Designing a minibinder against RuvC

Our target is RuvC, the bacterial crossover junction endodeoxyribonuclease, with this sequence: MIIIGIDPGYERCGFAVLEQTGNKTALLTFGTIKTKPKADFLVRQTEIAQDFTALLERYKPQKLAIEDLFFAQNVTTGLKVAQVRGVLTHIAYEAGLEIVEPKPTEVKKFFCGDGHADKKAMQQMAQLTFNLKDSPKIDDAADAIAMAYYGALVRV

Our starting design is a minibinder of 90 residues: GEERRRELLRDYAVPAFRRLERRVKNPRGVSVNRILSEVPDEVANELFDALVDAASEILGKGLRIIFLGGPEHGPEFSEALYEIYERAAA

The predicted pose of the binder on its target:
């Protein structure tokens, strides 16, 4: 089973792709989708949609794990992220992927044993879990790794 | 802005590259995640954006899907990162 994890955003979107084979979980790739600087929101959303589609075509995952929306202090930013999430889940659903939308606290508790795990704890656990030479230093990429791990191992 | 990008490159990227250059077999093959491992956590995201933007200018094209690990990490990006270092260190 191949799982893609997404940490959604509209300037950057973290991604990670895992392969689950029996009891073995392999990190195939991770990184971030970066949109054109200073572009209008619709341009950014289109770029994210195109790049996400390219990732689906390349890795052919059966499951998407994508962070559920939670309250943000900036309502305008939260609404934009919600729109990006809507486009990504629509693309995944039409492609036949199973979709899980865990809350950040659920992912943190599963991945780190602490629902309030900080950035450093998440990065260190990603490095430890997958024997990475260097911890993933980009927040959205590290969170996407944890998201994909949750999607691979937690049954709904 | 451009001034902040220049500060980030001068204050964080150049020193990080200088340290890595002494420790790696191929400085032109150093990944962005490896560079970021040499800087304080609080600047890593901002420095990443600055490095991607500068590399896009050198390459004459936008970098969109940025691989940080796995076999998809391309030498073209690493070469651009080294060129950023050379230009900023001059």
């Amino acid at each position: 089973m191949i799982i893609i994890g997404i940490d959604p955003g509209y300037e950057r979107c973290g991604f990670a792709v895992l392969e689950q084979t029996g009891n073995k979980t392999a990190l195939l790739t991770f990184g971030t989708i970066k949109t054109k600087p200073k572009a209008d929101f619709l341009v950014r959303q289109t770029e994210i949609a195109q790049d996400f589609t390219a990732l689906l075509e390349r890795y052919k995952p059966q499951k998407l794990a994508i962070e559920d929306l939670f309250f943000a202090q900036n309502v305008t930013t939260g609404l934009k992220v919600a729109q990006v999430r809507g486009v990504l889940t629509h693309i995944a659903y039409e492609a036949g992927l199973e979709i899980v939308e865990p809350k950040p606290t659920e992912v943190k508790k599963f991945f780190c044993g602490d629902g309030h795990a900080d950035k450093k704890a998440m990065q260190q656990m990603a490095q430890l879990t997958f024997n990475l030479k260097d911890s993933p230093k980009i927040d959205d990429a590290a969170d996407a790794i944890a998201m994909a791990y949750y999607g691979a191992l937690v049954r709904v | 802005g451009e001034e902040r990008r220049r500060e980030l490159l001068r204050d964080y990227a150049v020193p990080a590259f200088r340290r890595l250059e002494r420790r790696v077999k191929n400085p032109r093959g150093v990944s962005v995640n490896r560079i970021l491992s040499e800087v304080p956590d609080e600047v890593a995201n901002e420095l990443f954006d600055a490095l991607v933007d500068a590399a896009s200018e050198i390459l004459g094209k936008g970098l969109r899907i940025i691989f940080l690990g796995g076999p998809e990490h391309g030498p073209e990006f690493s070469e651009a990162l080294y060129e950023i270092y050379e230009r900023a260190a001059a």

At the site, a binder strand running from I65 to G69 pairs with the target strand that carries F30 and T32. Beside it, two binder helices meet the target's R12, K34 and the loop from D134 to I138. Every structure and binding change here is computed, with nothing measured at the bench. Each mutant is made from, and ranked against, the best design so far, which we call the reference.

If we make I66→N in the binder, do we lose predicted affinity? Yes, a great deal. I66 forms a backbone hydrogen bond with target T32 and rests against that residue, whereas the mutant cannot be placed reliably. Asparagine is polar and less suited to a strand than isoleucine, so both packing and strand pairing may suffer.

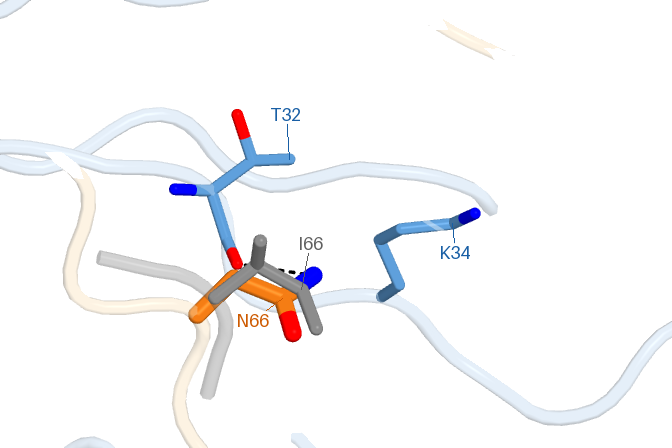
I66→N beside target T32 and K34, with the old side chain gray, the new one orange and the target's residues blue. Dashes in these pictures mark polar contacts in a single prediction; some don't hold up in repeat predictions, and the text doesn't count them.

With L63→F and L68→E together, is the binder expected to become less sticky? Yes, far less, and its position becomes uncertain. Binder L63 only grazes target K34, while L68 pairs with the backbone of target F30 and lies against F30, G31 and I138. We cannot tell whether the new ring, the new charge or their combination is responsible.

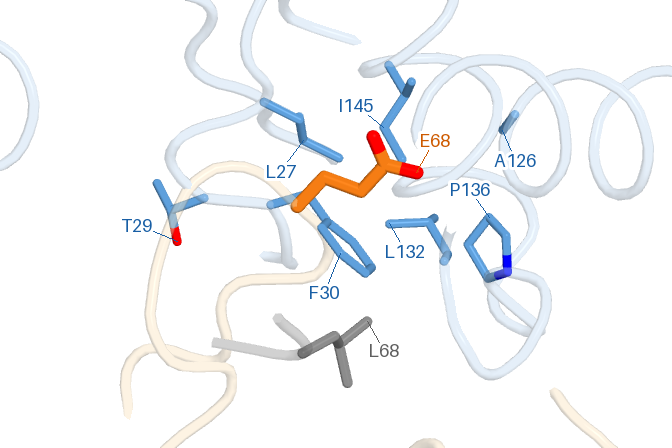
L68→E overlaid on the reference pose, near target T29, F30, L132 and P136.

Is R34→V likely to strengthen binding? No, it is predicted to weaken it sharply. Binder R34 forms a salt bridge from its helix to target D134, and the mutant has no dependable bound arrangement. Valine is short, uncharged and less comfortable in a helix, so losing that charge pair is a plausible cause.

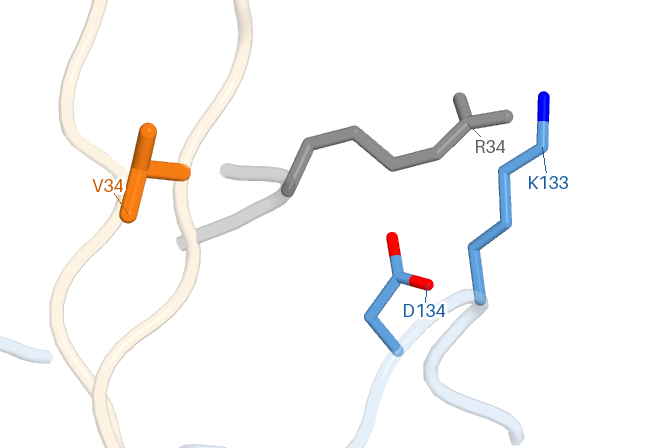
R34→V overlaid on the reference pose, beside target K133 and D134.

Does the modelled binder bind better with L36→R? No, much worse. L36, on the same binder helix, nestles against target K137 and I138. The mutant gives no trustworthy contacts, but we can infer that a positive charge is poorly suited to a spot between a lysine and a hydrophobic side chain.

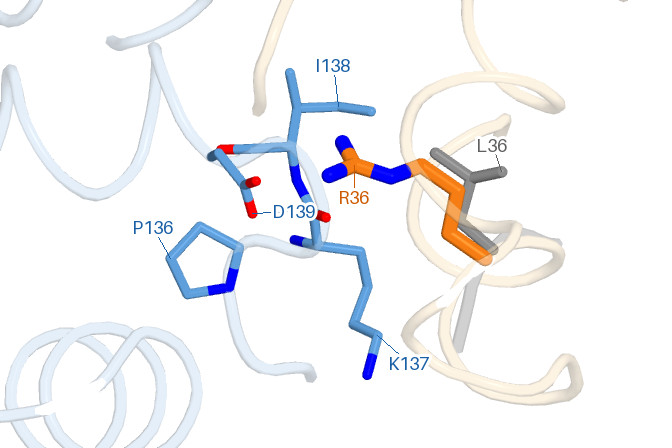
L36→R overlaid on the reference pose, with target P136, K137, I138 and D139.

Does the L36→P mutant hold on more tightly? Seemingly not; its predicted grip loosens greatly, leaving no clear placement. Proline probably cannot replace leucine against target K137 and I138, and it lacks the backbone hydrogen that a helix normally uses for bonding.

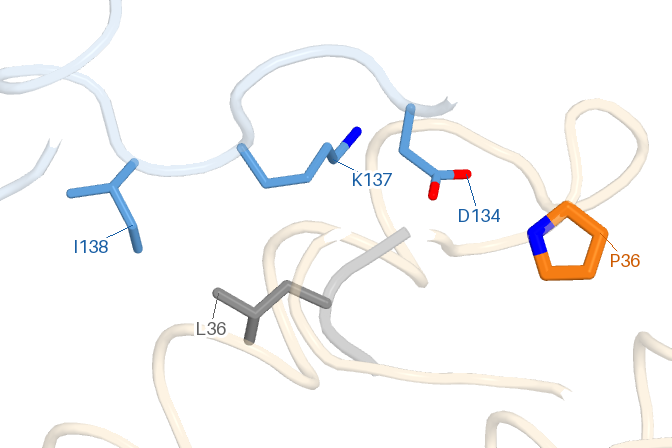
L36→P overlaid on the reference pose, with target D134, K137 and I138.

If we make N45→R, do we lose affinity? No, predicted affinity is about the same, and the reference stays. In its helix, binder N45 hydrogen bonds to target R12 and D139. Arginine makes a salt bridge with D139 but also brings its charge close to R12, so attraction and repulsion may cancel. Elsewhere, contacts are traded too: binder P71 reaches target L28, while binder E72 stops packing against target R58.

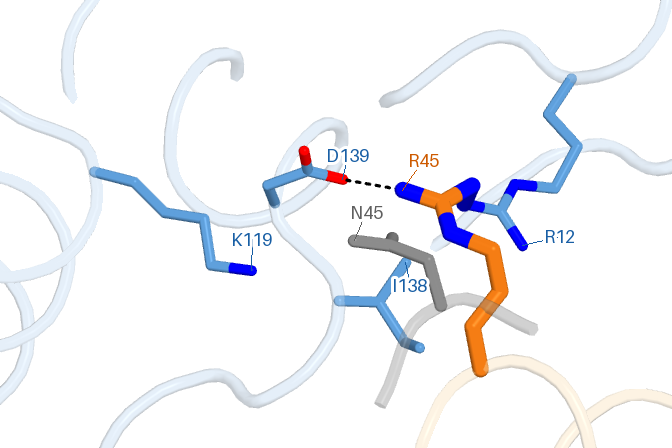
N45→R among target R12, K119, I138 and D139.

Now tell me, does D41→E make the binder less sticky? No, it is computed to be about equally sticky, and the edit is not carried forward. Binder D41, in a helix, has a salt bridge to target K137 and a backbone hydrogen bond to target K119. The longer glutamate merely brushes target K119, K120 and Q123, which suggests that those exact bonds are dispensable.

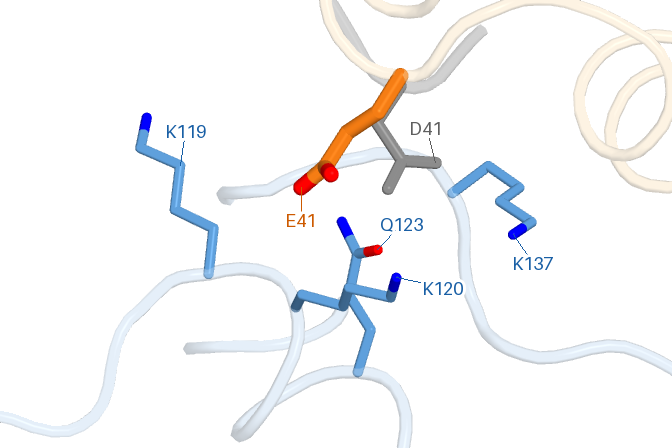
D41→E near target K119, K120, Q123 and K137.

Is D41→E combined with I66→M likely to strengthen binding? No, predicted binding is far weaker, with no convincing complex. Since D41→E alone changes little, suspicion falls on I66→M. Methionine is hydrophobic but flexible and unbranched, so the strand position facing target T32 may need isoleucine's shape as well as its greasiness.

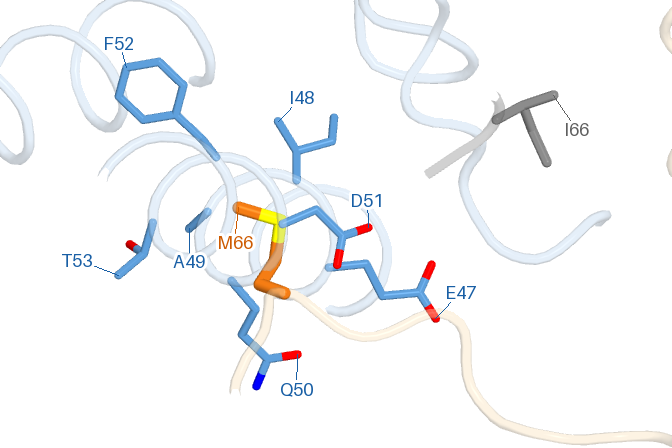
I66→M overlaid on the reference pose, with the target stretch from E47 to T53.

Does the binder bind better with I65→R and I66→V? No, the prediction is much worse, and the docking is unclear. Binder I65 sits against target F15, D51 and L55, while I66 faces target T32. Arginine could in principle pair with D51, but it may fit badly beside F15 and L55. Valine also shortens the neighboring side chain, and we cannot separate the two effects.

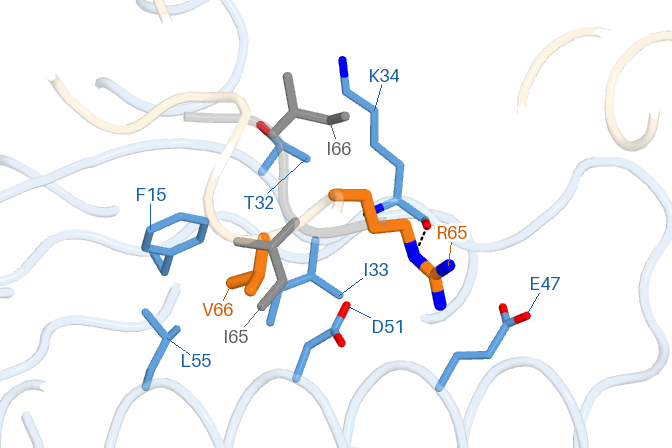
I65→R and I66→V with target F15, T32, D51 and L55.

Does a mutant with L36→Y and I65→N hold on more tightly? Seemingly not; its modelled grip is far looser and its placement unreliable. Tyrosine may be too bulky where leucine meets target K137 and I138, and asparagine offers little hydrophobic surface to target F15 and L55. Either edit could account for the drop.

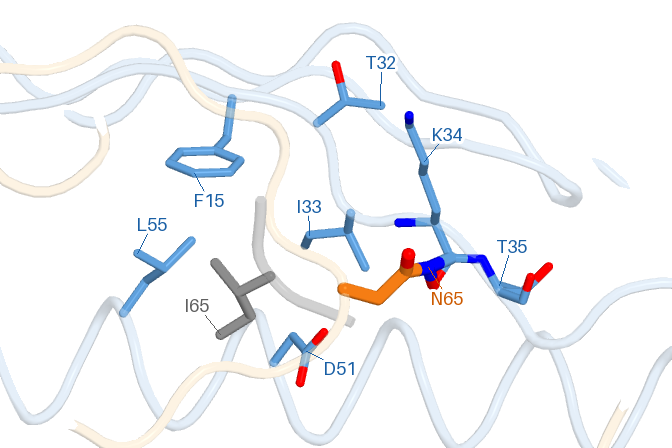
I65→N with target F15, I33, D51 and L55.

If we make F48→D and F67→M, do we lose affinity? Yes, predicted affinity falls steeply, and no settled pose emerges. Binder F48 reaches from its helix to target R12, T32 and I138, while F67 reaches from the strand to target F15, T29 and L55. Removing both rings probably costs packing on both surfaces, though each edit's share is unknown.

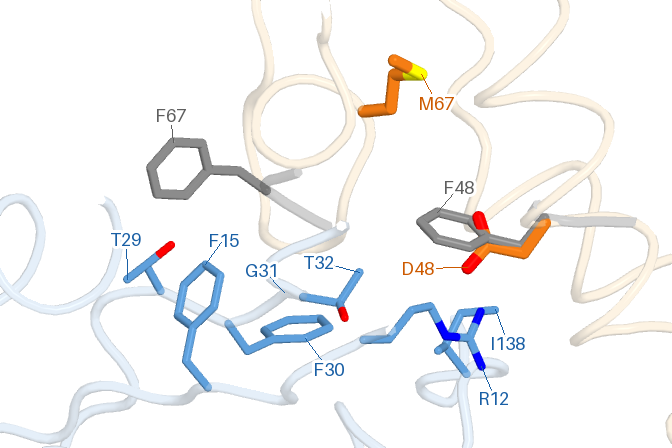
F48→D and F67→M overlaid on the reference pose, with target R12, F15, T29, T32 and I138.

With L68→P, would you expect a less sticky binder? It is predicted to be much less sticky, with no secure position on the target. Binder L68 shares backbone hydrogen bonding with target F30. Proline cannot donate such a bond and tends to distort strands, so it probably interrupts the pairing.

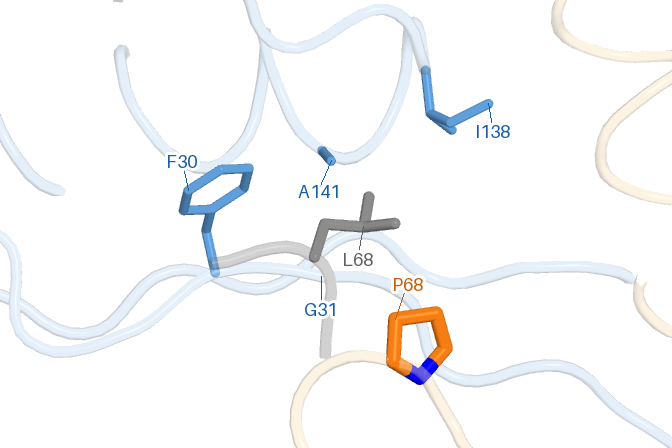
L68→P overlaid on the reference pose, beside target F30, G31, I138 and A141.

Is G70→W likely to strengthen binding? No, computed binding weakens severely. Binder G70 lies in the loop just after the strand and hardly reaches target L28, and the mutant's pose is uncertain, so contacts do not explain the loss. Perhaps the loop needs glycine's flexibility or has no room for tryptophan.

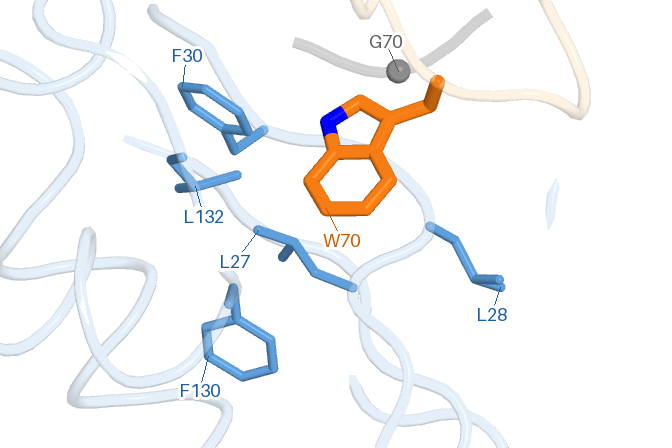
G70→W near target L27, L28, F30, F130 and L132.

Does the binder bind better with R64→A and I65→R? No, it is predicted to bind far worse, without a reliable pose. Binder R64, just before the strand, forms a salt bridge with target D51 and hydrogen bonds to target Q50 and the E47 backbone. Alanine cannot supply those side chain bonds, and arginine again replaces the isoleucine facing target F15 and L55. Both edits are plausible culprits.

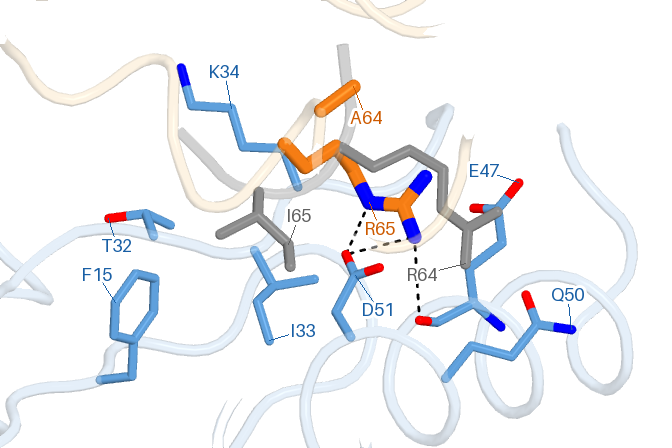
R64→A and I65→R with target F15, K34, E47, Q50 and D51.

Does the G62→R mutant hold on more tightly? Seemingly yes; its predicted grip is far tighter, and it becomes the reference. Binder G62, in a loop, makes no lasting contact. Arginine forms a salt bridge with target E47, lies along target K36 and hydrogen bonds to the backbone of target K34, probably adding an anchor near the start of the strand. Elsewhere, binder S37 gains a hydrogen bond to target D134, while the bonds from binder N45 to target D139 and from binder D53 to target K34 disappear.

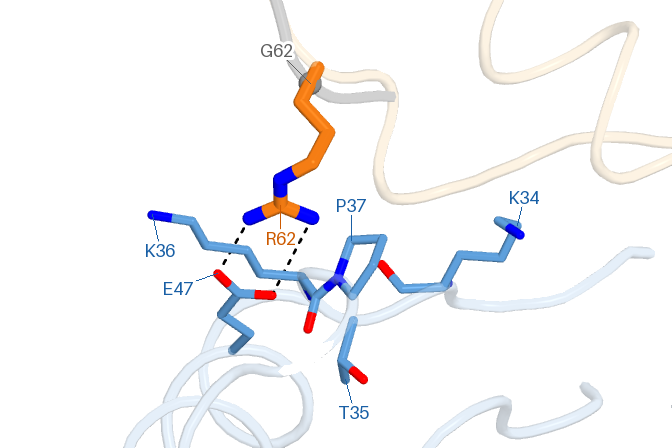
G62→R with target K34, T35, K36, P37 and E47.

If we now make N45→L and R62→L, do we lose affinity? Yes, predicted affinity drops heavily and the pose becomes doubtful, so we keep N45 and R62. Leucine can reproduce neither the hydrogen bond from binder N45 to target R12 nor the salt bridge from binder R62 to target E47. That fits a useful role for R62, although this pair does not isolate it.

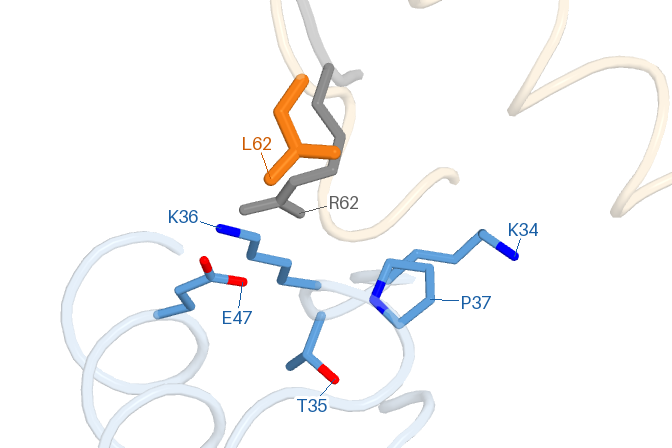
R62→L overlaid on the reference pose, near target K34, K36 and E47.

Tell me, with L68→E and P75→A, does the binder become less sticky? No, it is predicted to be stickier, and both edits enter the reference. Binder E68 keeps leucine's backbone pairing with target F30 and its packing against target F30, G31 and I138, and adds hydrogen bonds to the side chain and backbone of target T32. Binder position 75, in a helix, has no steady contact before or after, though alanine may suit that helix better. Meanwhile binder F67 reaches target R58, binder N45 loses its bond to target R12, and binder I66 stops packing against T32.

Either edit may contribute. Recall that L68→E fares badly alongside L63→F in a design lacking R62, so its effect apparently depends on the surrounding sequence.

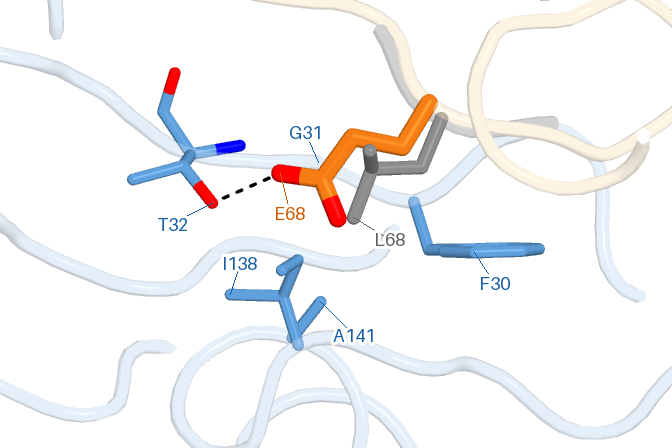
L68→E with target F30, G31, T32, I138 and A141.

Is F48→L likely to strengthen binding? No, it is predicted to weaken it greatly, and the reference stands. Binder F48 now rests against target T32, K34 and I138, whereas the mutant cannot be positioned with confidence. Leucine is still hydrophobic, so the size and flat face of the ring probably matter.

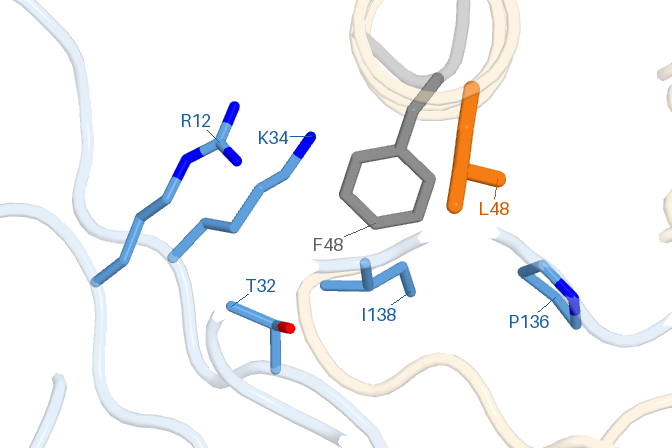
F48→L among target R12, T32, K34, P136 and I138.

The best design of the series therefore carries G62→R, L68→E and P75→A. It ranks far above the start, and its interface is predicted with confidence. Here is its sequence: GEERRRELLRDYAVPAFRRLERRVKNPRGVSVNRILSEVPDEVANELFDALVDAASEILGKRLRIIFEGGPEHGAEFSEALYEIYERAAA

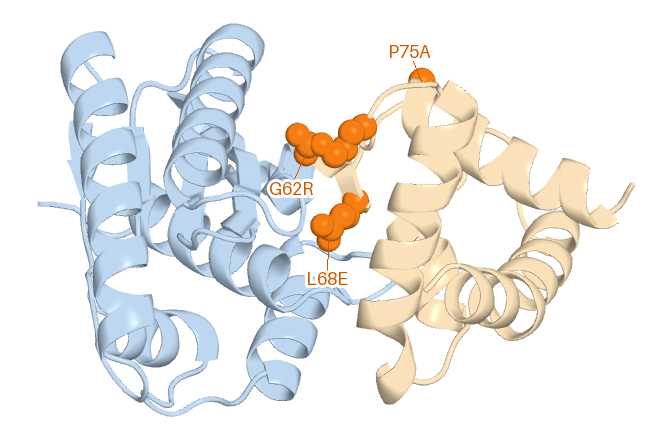
The whole final complex, with the target pale blue, the binder pale orange and the side chains that differ from the start as orange spheres.

What, then, does this target want from a binder? The predictions favor an unbroken run of backbone hydrogen bonds from binder positions 64, 66, 68 and 69 to target K34, T32 and F30. Along that stretch they favor branched isoleucine at 66, and the best design keeps hydrophobic I65 and F67 over target F15 and L55, though those two are edited only in paired mutants. Glutamate at binder 68 can add bonds to target T32, at least in the company of R62 and A75. Just before the strand, long positive side chains suit the target's acidic E47 and D51, with direct support for binder R62 and less direct support for R64.

On the binder's helices, the predictions favor arginine at 34 for target D134, leucine at 36 against target K137 and I138, and phenylalanine at 48 across target T32, K34 and I138. Binder positions 41 and 45 are more forgiving, accepting glutamate and arginine respectively without clear gain. The predictions argue against proline at 36 or 68, arginine at 36, valine at 34, asparagine or methionine at 66, tryptophan at 70, and shrinking the ring at 48 to a leucine.